# Side-chain changes in a minibinder against a nitrogen regulatory protein

The target is a nitrogen regulatory protein from Gammaproteobacteria.

Target sequence: MNIADIVAPQRVRLADDVQSKKRALEQLAEILTQGTPYLTASEIFNGLISREKLGSTGIGDGVAIPHARMKGIDDCIGAFMRLPQPVNFESNDEQPVDLVFGLLVPEKSTEEHLKLLRRLAELFSENQTLSELRDAGDGEKLYKTLIARDTSEA

Starting binder sequence: GEEEEIEEAFREVVARFFNEDGGELANMTPEERRRFRKVLLSMLYIYFLDLIDLNVEDREERRRLMRRLRRLYRAFLEEIDEEEEEEEENQ

Computed backbone of the complex, before any changes:
């Protein structure tokens, strides 16, 4: 599973004017709607908020993976943004979050979802990857960093 | 019961991913390996919360299962943290 399979460059952004978890999820929903003609930003936001109420999606080291299980999509749709300042996501390591990987998943779970989670864990556990994401000057560099460890294997 | 099935499934997936030699785990420093395990554990916990929410209709049963899963998740997290503390004391 490669990151490029679920994220496109236009869904990778340096965010601005984000000072809270709610605002981050709102902006993330707007970005995610660019991956599907079948869902509105409001529908996606409501899904993200509802999921977040079950428990924080902060995974440590300033990273969160907000997500929602949505009807009307057949494949996972991803988005990424770096926040202008860290915000509280109630992560277990108590670090505020500045790197947000948003994910829409189809209602049907698959082994591919588990492989995606492993791939994201590999990506976000690398110090160099986190440093490069935090130092990137624009969305193009963010995207290139996200896919840098993708394999060309088919 | 159903609680045992969910807990067993969580343990099985965690063990599978912690023990896969084909991943980057074998090439990581001890610090990198601990970080990877914490991130993966958090993602698996989040994923299993989603499965409980999707598949368990009774609200009280859902909350009970989520509490049990959270305790299991925290137990694994503490094991990882204890390994880090032991290494610091030995340096």
């Amino acid at each position: 599973m490669n990151i490029a399979d679920i994220v496109a460059p236009q869904r990778v952004r340096l965010a601005d004017d984000v000072q809270s978890k709610k605002r981050a999820l709102e902006q993330l929903a707007e970005i995610l709607t660019q991956g599907t003609p079948y869902l509105t930003a409001s529908e996606i936001f409501n899904g993200l908020i509802s999921r977040e109420k079950l428990g924080s999606t902060g995974i440590g080291d300033g990273v969160a993976i907000p997500h929602a299980r949505m009807k009307g999509i057949d494949d996972c749709i991803g988005a990424f943004m770096r926040l202008p300042q860290p915000v509280n996501f109630e992560s277990n390591d108590e670090q505020p979050v500045d790197l947000v990987f948003g994910l829409l998943v189809p209602e049907k779970s698959t082994e591919e979802h588990l492989k995606l989670l492993r791939r994201l864990a590999e990506l976000f556990s690398e110090n160099q990857t986190l440093s490069e994401l935090r130092d990137a000057g624009d969305g193009e560099k963010l995207y290139k960093t996200l896919i840098a460890r993708d394999t060309s294997e088919a | 019961g159903e609680e045992e099935e969910i807990e067993e499934a969580f343990r099985e997936v965690v063990a599978r991913f912690f023990n896969e030699d084909g991943g980057e785990l074998a090439n990581m420093t001890p610090e990198e390996r601990r970080r990877f395990r914490k991130v993966l554990l958090s993602m698996l916990y989040i994923y299993f919360l989603d499965l409980i929410d999707l598949n368990v209709e009774d609200r009280e049963e859902r909350r009970r299962l989520m509490r049990r899963l959270r305790r299991l998740y925290r137990a694994f997290l503490e094991e990882i943290d204890e390994e880090e503390e032991e290494e610091e004391e030995n340096q």

All structures and binding outcomes here are computational predictions rather than measurements.

## 1. R16K

With R16K, the complex is predicted to be about as tightly bound as before. R16, in the binder's first helix, forms a salt bridge with target E111, whereas the shorter lysine keeps the charge but finds no lasting partner. The bridge appears dispensable here, and the starting design is retained.

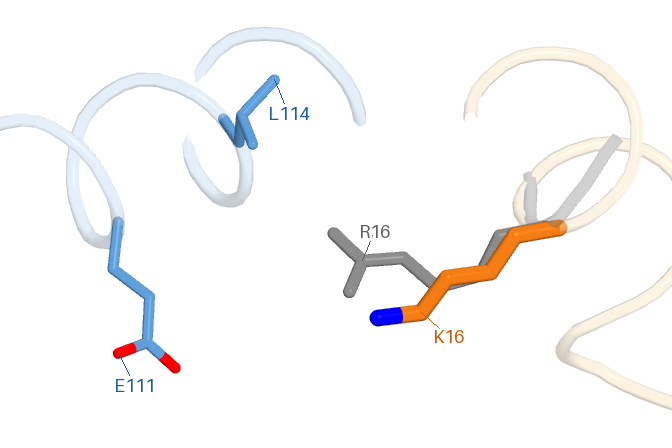
R16K beside target E111 and L114, with the old side chain in gray, the new one in orange and target residues in blue. The close-ups each come from a single predicted structure, whose polar contacts are dashed; only those that persist from model to model count as bonds in the text.

## 2. E20K

E20K counts as a neutral change for predicted binding. Reversing the charge of this binder loop residue removes its salt bridge with target R118. Binder E24 pairs with R118 instead, which may offset the loss. The change is not kept.

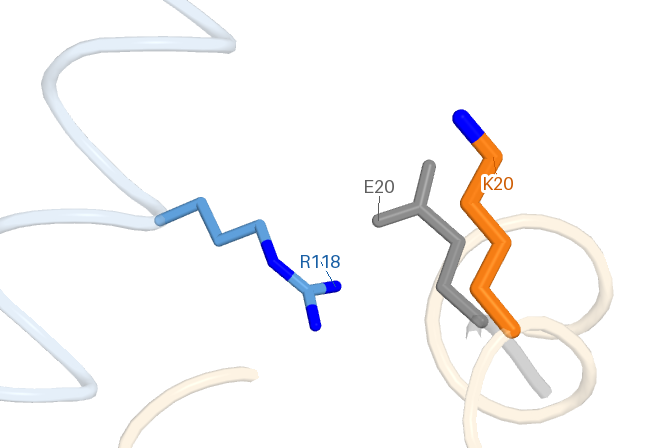
E20K near target R118.

## 3. E20D

The predicted consequence of E20D is preserved binding. Aspartate is one carbon shorter than glutamate but still forms the salt bridge with target R118, so either acid can serve. The starting design stays in place.

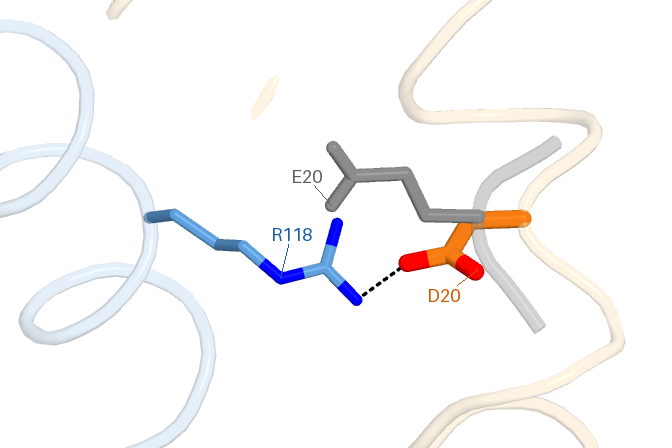
E20D beside target R118.

## 4. E20I+R35M+Y73H

In the model, E20I+R35M+Y73H appears to impair binding. Binder I20 cannot pair with target R118, although binder E24 again steps in. In the second helix, R35 has a salt bridge with target D61 and hydrogen bonds to N127 and the S125 backbone; methionine only rests against S125. In the third helix, Y73 hydrogen-bonds to target N92, which histidine merely grazes.

Polar interactions disappear at all three positions, so the decline cannot be assigned to one. The variant is discarded.

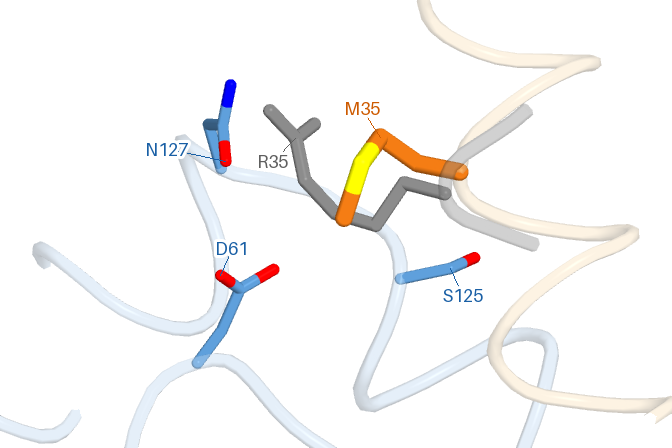
R35M with target D61, S125 and N127.

## 5. E20H+I46L+Y73M

E20H+I46L+Y73M probably leaves predicted binding about as tight as before. Binder H20 and M73 make no persistent target contacts. In the second helix, L46 keeps isoleucine's backbone hydrogen bond to target R51 and its contacts with T57 and H67, but loses I65. Binder L40 gains contact with target R118.

Losing the interactions at positions 20 and 73 is therefore tolerable in this combination. None of the changes is kept.

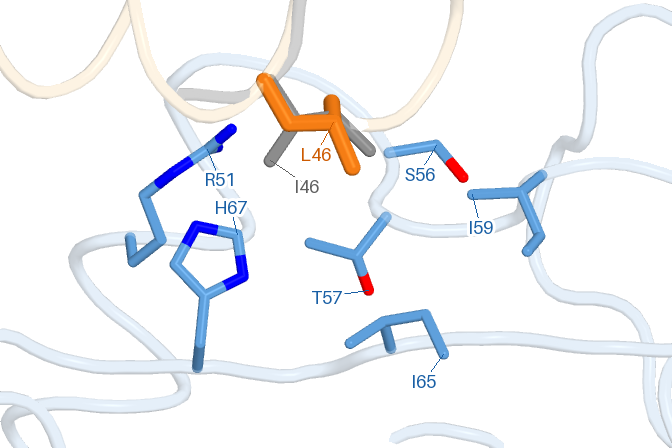
I46L among target R51, S56, T57, I59, I65 and H67.

## 6. E24P+R35L+I46D

With E24P+R35L+I46D, the modelled complex seems far more loosely bound. The binder has no reliable predicted placement, so new contacts cannot be read. Proline restricts the binder's loop, leucine cannot make the polar bonds of R35, and aspartate puts a charge where I46 lay against target T57, I65 and H67. Partly burying that charge could be costly, but no change is tested alone. The variant is discarded.

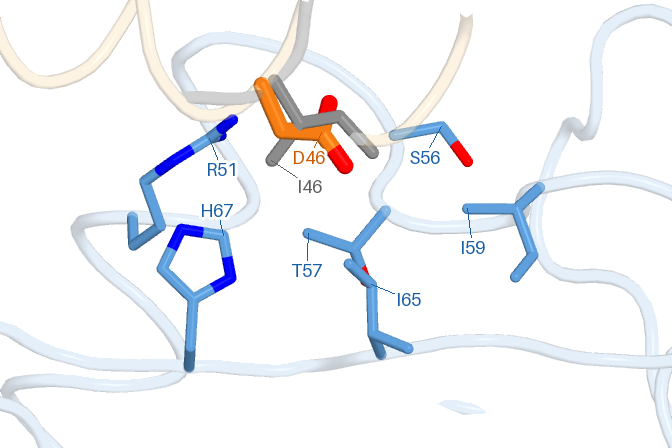
I46D, with the variant overlaid on the earlier design's pose, among target R51, S56, T57, I59, I65 and H67.

## 7. R35E

R35E is best read as neutral for predicted binding. Glutamate still touches target S125, but it gives up arginine's salt bridge and hydrogen bonds and places a negative charge near target D61. The contacts do not explain why this costs so little. The starting design is retained.

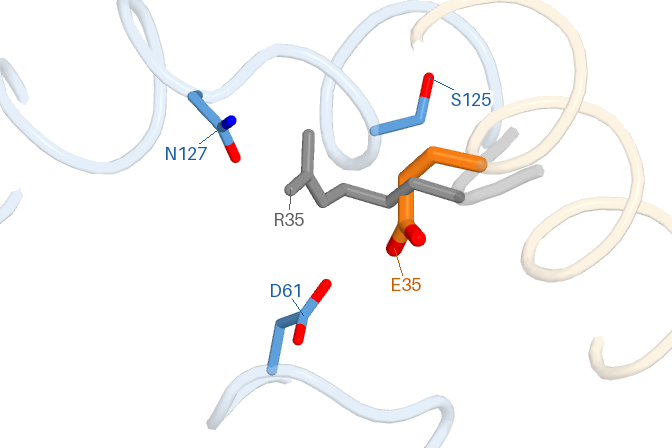
R35E with target D61, S125 and N127.

## 8. L40M

The computed consequence of L40M is essentially unchanged binding. L40, in the binder's second helix, sits against target A121, and the longer, more flexible methionine also reaches R118. The extra contact brings no evident benefit, and the change is not kept.

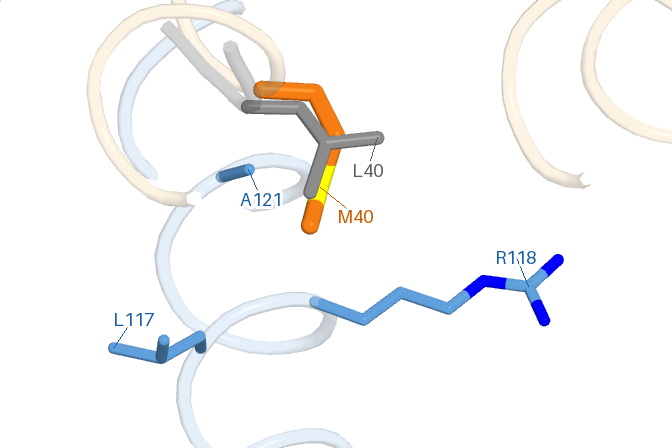
L40M near target L117, R118 and A121.

## 9. R35S

R35S appears to have no real effect on predicted binding. Serine keeps a hydrogen bond to the backbone of target S125 but loses D61 and N127. Together with R35E, this suggests that the starting design depends little on arginine's polar network. That design remains the best so far.

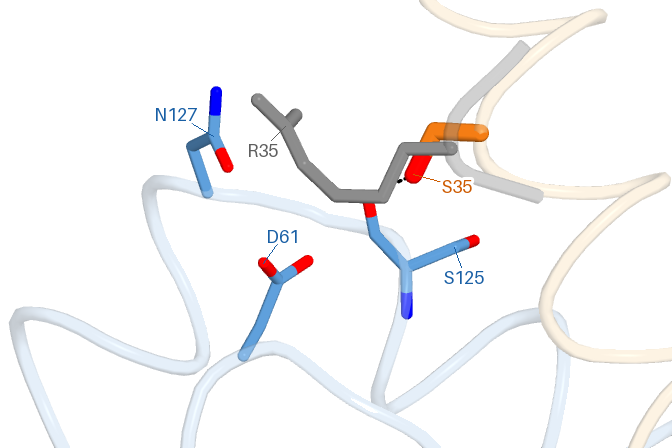
R35S with target D61, S125 and N127.

## 10. V39I

V39I probably leaves the binder holding the target more tightly, according to the model. V39, in the binder's second helix, contacts only target A121, whereas isoleucine also reaches I59 and F124. Its extra carbon plausibly fills a hydrophobic space between the target's loop and helix. Binder E32 also gains contacts with target E126 and N127, including a hydrogen bond to the N127 backbone. V39I is carried forward as the best design so far.

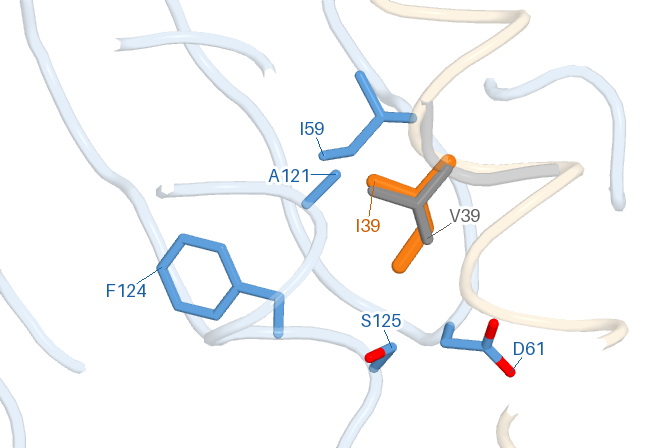
V39I among target I59, D61, A121, F124 and S125.

## 11. E20K

With E20K, now added to the V39I design, the complex is predicted to be more loosely bound. Binder E20 only brushes target R118 in this background, and lysine has no stable contact. Elsewhere, binder E32 loses packing against target E126 and N127, and binder R35 loses L130.

Unlike in variant 2, no replacement bridge from E24 appears. This may matter, but the slight contact lost at position 20 hardly explains the result. The change is dropped.

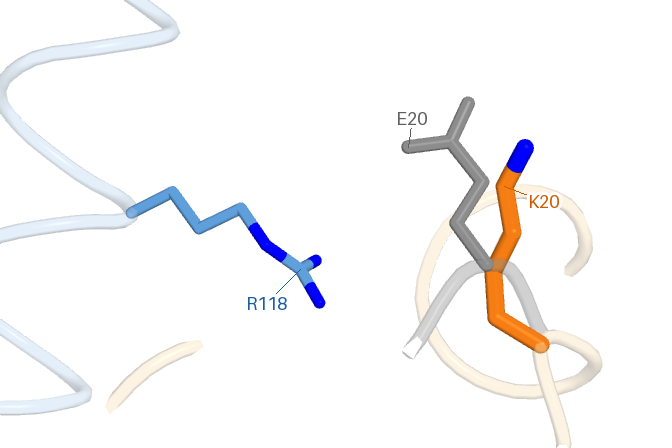
E20K near target R118.

## 12. M43F

M43F amounts to a downgrade in predicted binding. M43, in the binder's second helix, occupies a hydrophobic patch formed by target I59, I65, L117, L120 and A121, and phenylalanine touches the same residues. However, binder F17 and E32 lose hydrogen bonds to target R118 and N127, respectively. The rigid ring may fit poorly and shift the binder. The V39I design is retained.

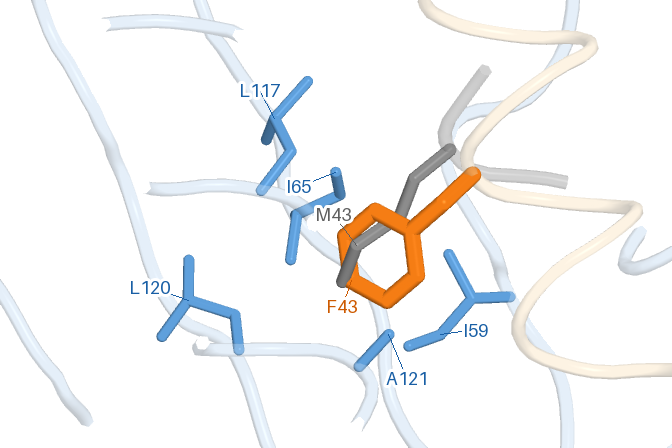
M43F among target I59, I65, L117, L120 and A121.

## 13. L49W

The expected consequence of L49W is binding of similar strength. L49, in the binder's second helix, only skims target R51 and L54, while the larger tryptophan settles against L54. Binder I39 and I46 gain contacts, but binder S42 and M43 lose target I59, so the gains and losses may cancel. The change is not kept.

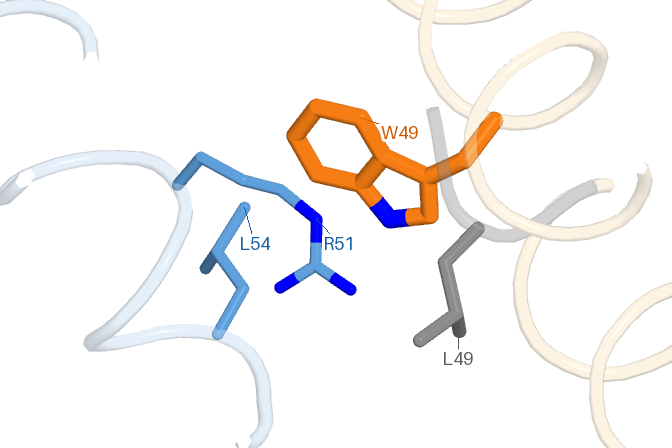
L49W near target R51 and L54.

## 14. R35F+L49M+Y73F

R35F+L49M+Y73F appears to impair predicted binding severely. Binder F35 lies against target D61 and S125 without arginine's polar bonds, M49 scarcely meets target L54, and F73 lacks the hydroxyl needed to bond with target N92. Binder E32 also loses its contacts with target E126 and N127.

Earlier variants tolerate losing polar bonds at 35 or 73, so neither loss clearly explains a decline this large. A ring in the polar surroundings of position 35 is a possible, unisolated cause. The variant is discarded.

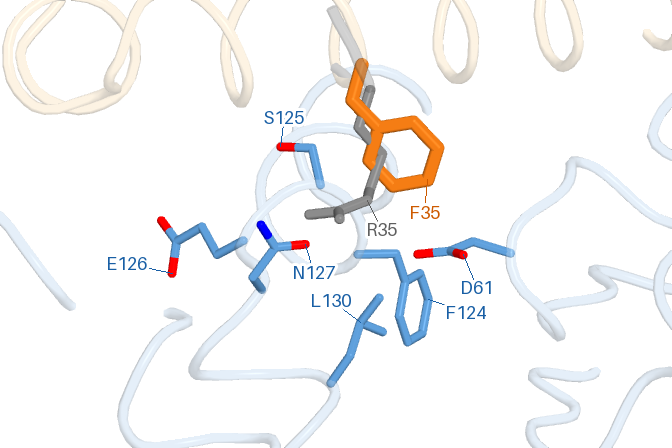
R35F with target D61, F124, S125, E126, N127 and L130.

## 15. E32Q+R35K+M43L

E32Q+R35K+M43L probably tightens binding, as modelled. All three positions lie in the binder's second helix. Q32 leaves target E126 and N127 to hydrogen-bond with S125. K35 keeps the salt bridge to target D61 and the hydrogen bond to N127. L43 retains target I59, I65 and L117 but no longer reaches L120 or A121.

Removing a negative charge near target E126 could help, as could leucine's compact shape, but the contributions cannot be separated. All three changes join V39I in the best design so far.

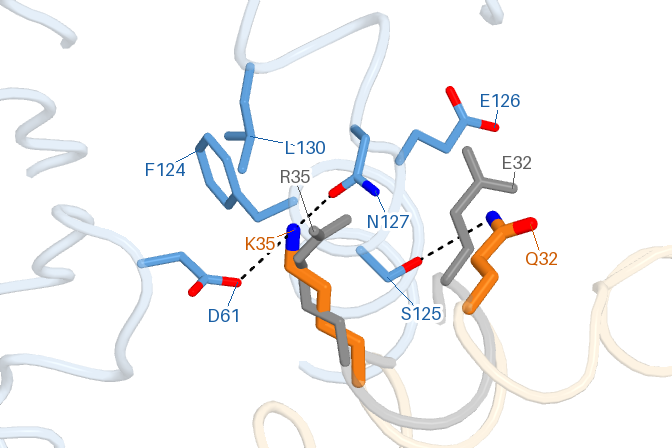
R35K and E32Q with target D61, F124, S125, E126, N127 and L130.

## 16. I46Q

With I46Q, the predicted complex seems more tightly bound. In this background, binder I46 lies against target R51, T57 and H67. Glutamine gives up T57, keeps H67 and forms a hydrogen bond with R51. An uncharged amide plausibly suits this polar rim of the hydrophobic patch, since it can hydrogen-bond without burying a charge as the aspartate in variant 6 might. I46Q is carried forward.

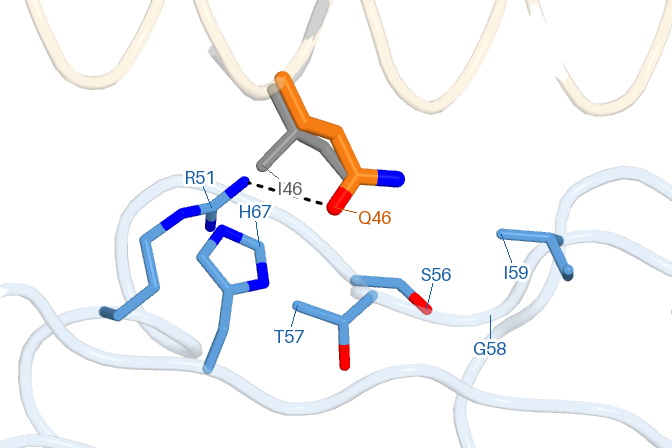
I46Q among target R51, S56, T57, G58, I59 and H67.

## 17. R16F+F36L+L40F

R16F+F36L+L40F represents a large downgrade in predicted binding. Binder F16 loses the salt bridge with target E111. In the second helix, L36 keeps target A121 and E122 and gains S125, but loses R118. Binder F40 adds target L117 to the R118 and A121 contacts of leucine. Binder F17 and E24 also lose target L114 and E122.

Because R16K loses the same bridge without penalty, moving the ring from 36 to 40 is a plausible cause, though not an isolated one. The variant is discarded.

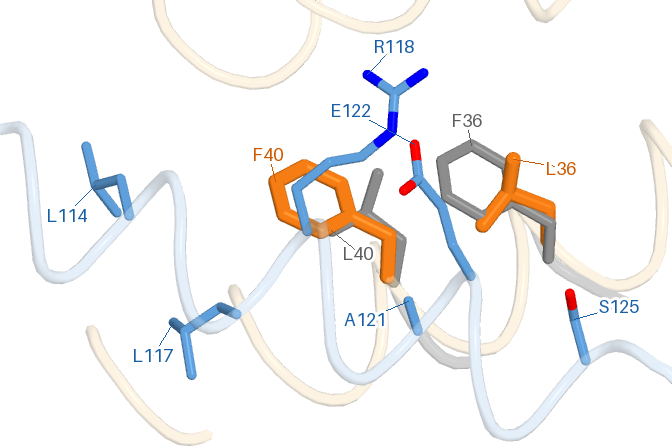
F36L and L40F against target L114, L117, R118, A121, E122 and S125.

## The final design

The best design overall is variant 16, carrying E32Q+R35K+V39I+M43L+I46Q. Its interface is modelled with confidence, and it is predicted to bind far better than the starting design.

Final binder sequence: GEEEEIEEAFREVVARFFNEDGGELANMTPEQRRKFRKILLSLLYQYFLDLIDLNVEDREERRRLMRRLRRLYRAFLEEIDEEEEEEEENQ

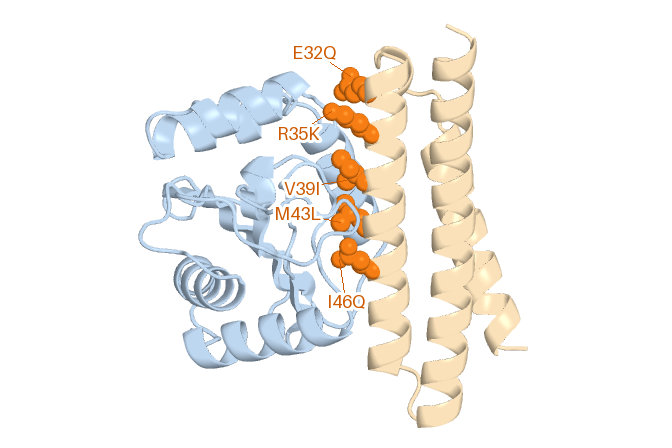
The final complex, with the target in pale blue, the binder in pale orange and side chains that differ from the start as orange spheres.

## What the target wants from a binder

The predictions favor a helix that presents well-fitted hydrophobic side chains to the target patch around I59, I65, L117, A121 and F124. Binder position 39 does better with isoleucine than valine, and position 43 accepts leucine or methionine. Binder F36 and L40 cover target R118 and A121, while F17 and Y47 cover target L114.

At the edges, the predictions favor polar partners. Glutamine at binder position 46 bonds to target R51, alongside binder D50, which engages R51 and H67. Binder Q32 and K35 meet target S125, D61 and N127, although their benefit is seen only together with M43L. The outer bonds from binder positions 16, 20, 35 and 73 can each be lost in some variants without a predicted penalty, so they appear secondary to core fit.

The predictions disfavor phenylalanine at binder position 43 and, depending on background, lysine at 20. Aspartate at 46, phenylalanine at 35 and moving the ring from 36 to 40 also warrant caution, though each occurs only within a combination that fares badly.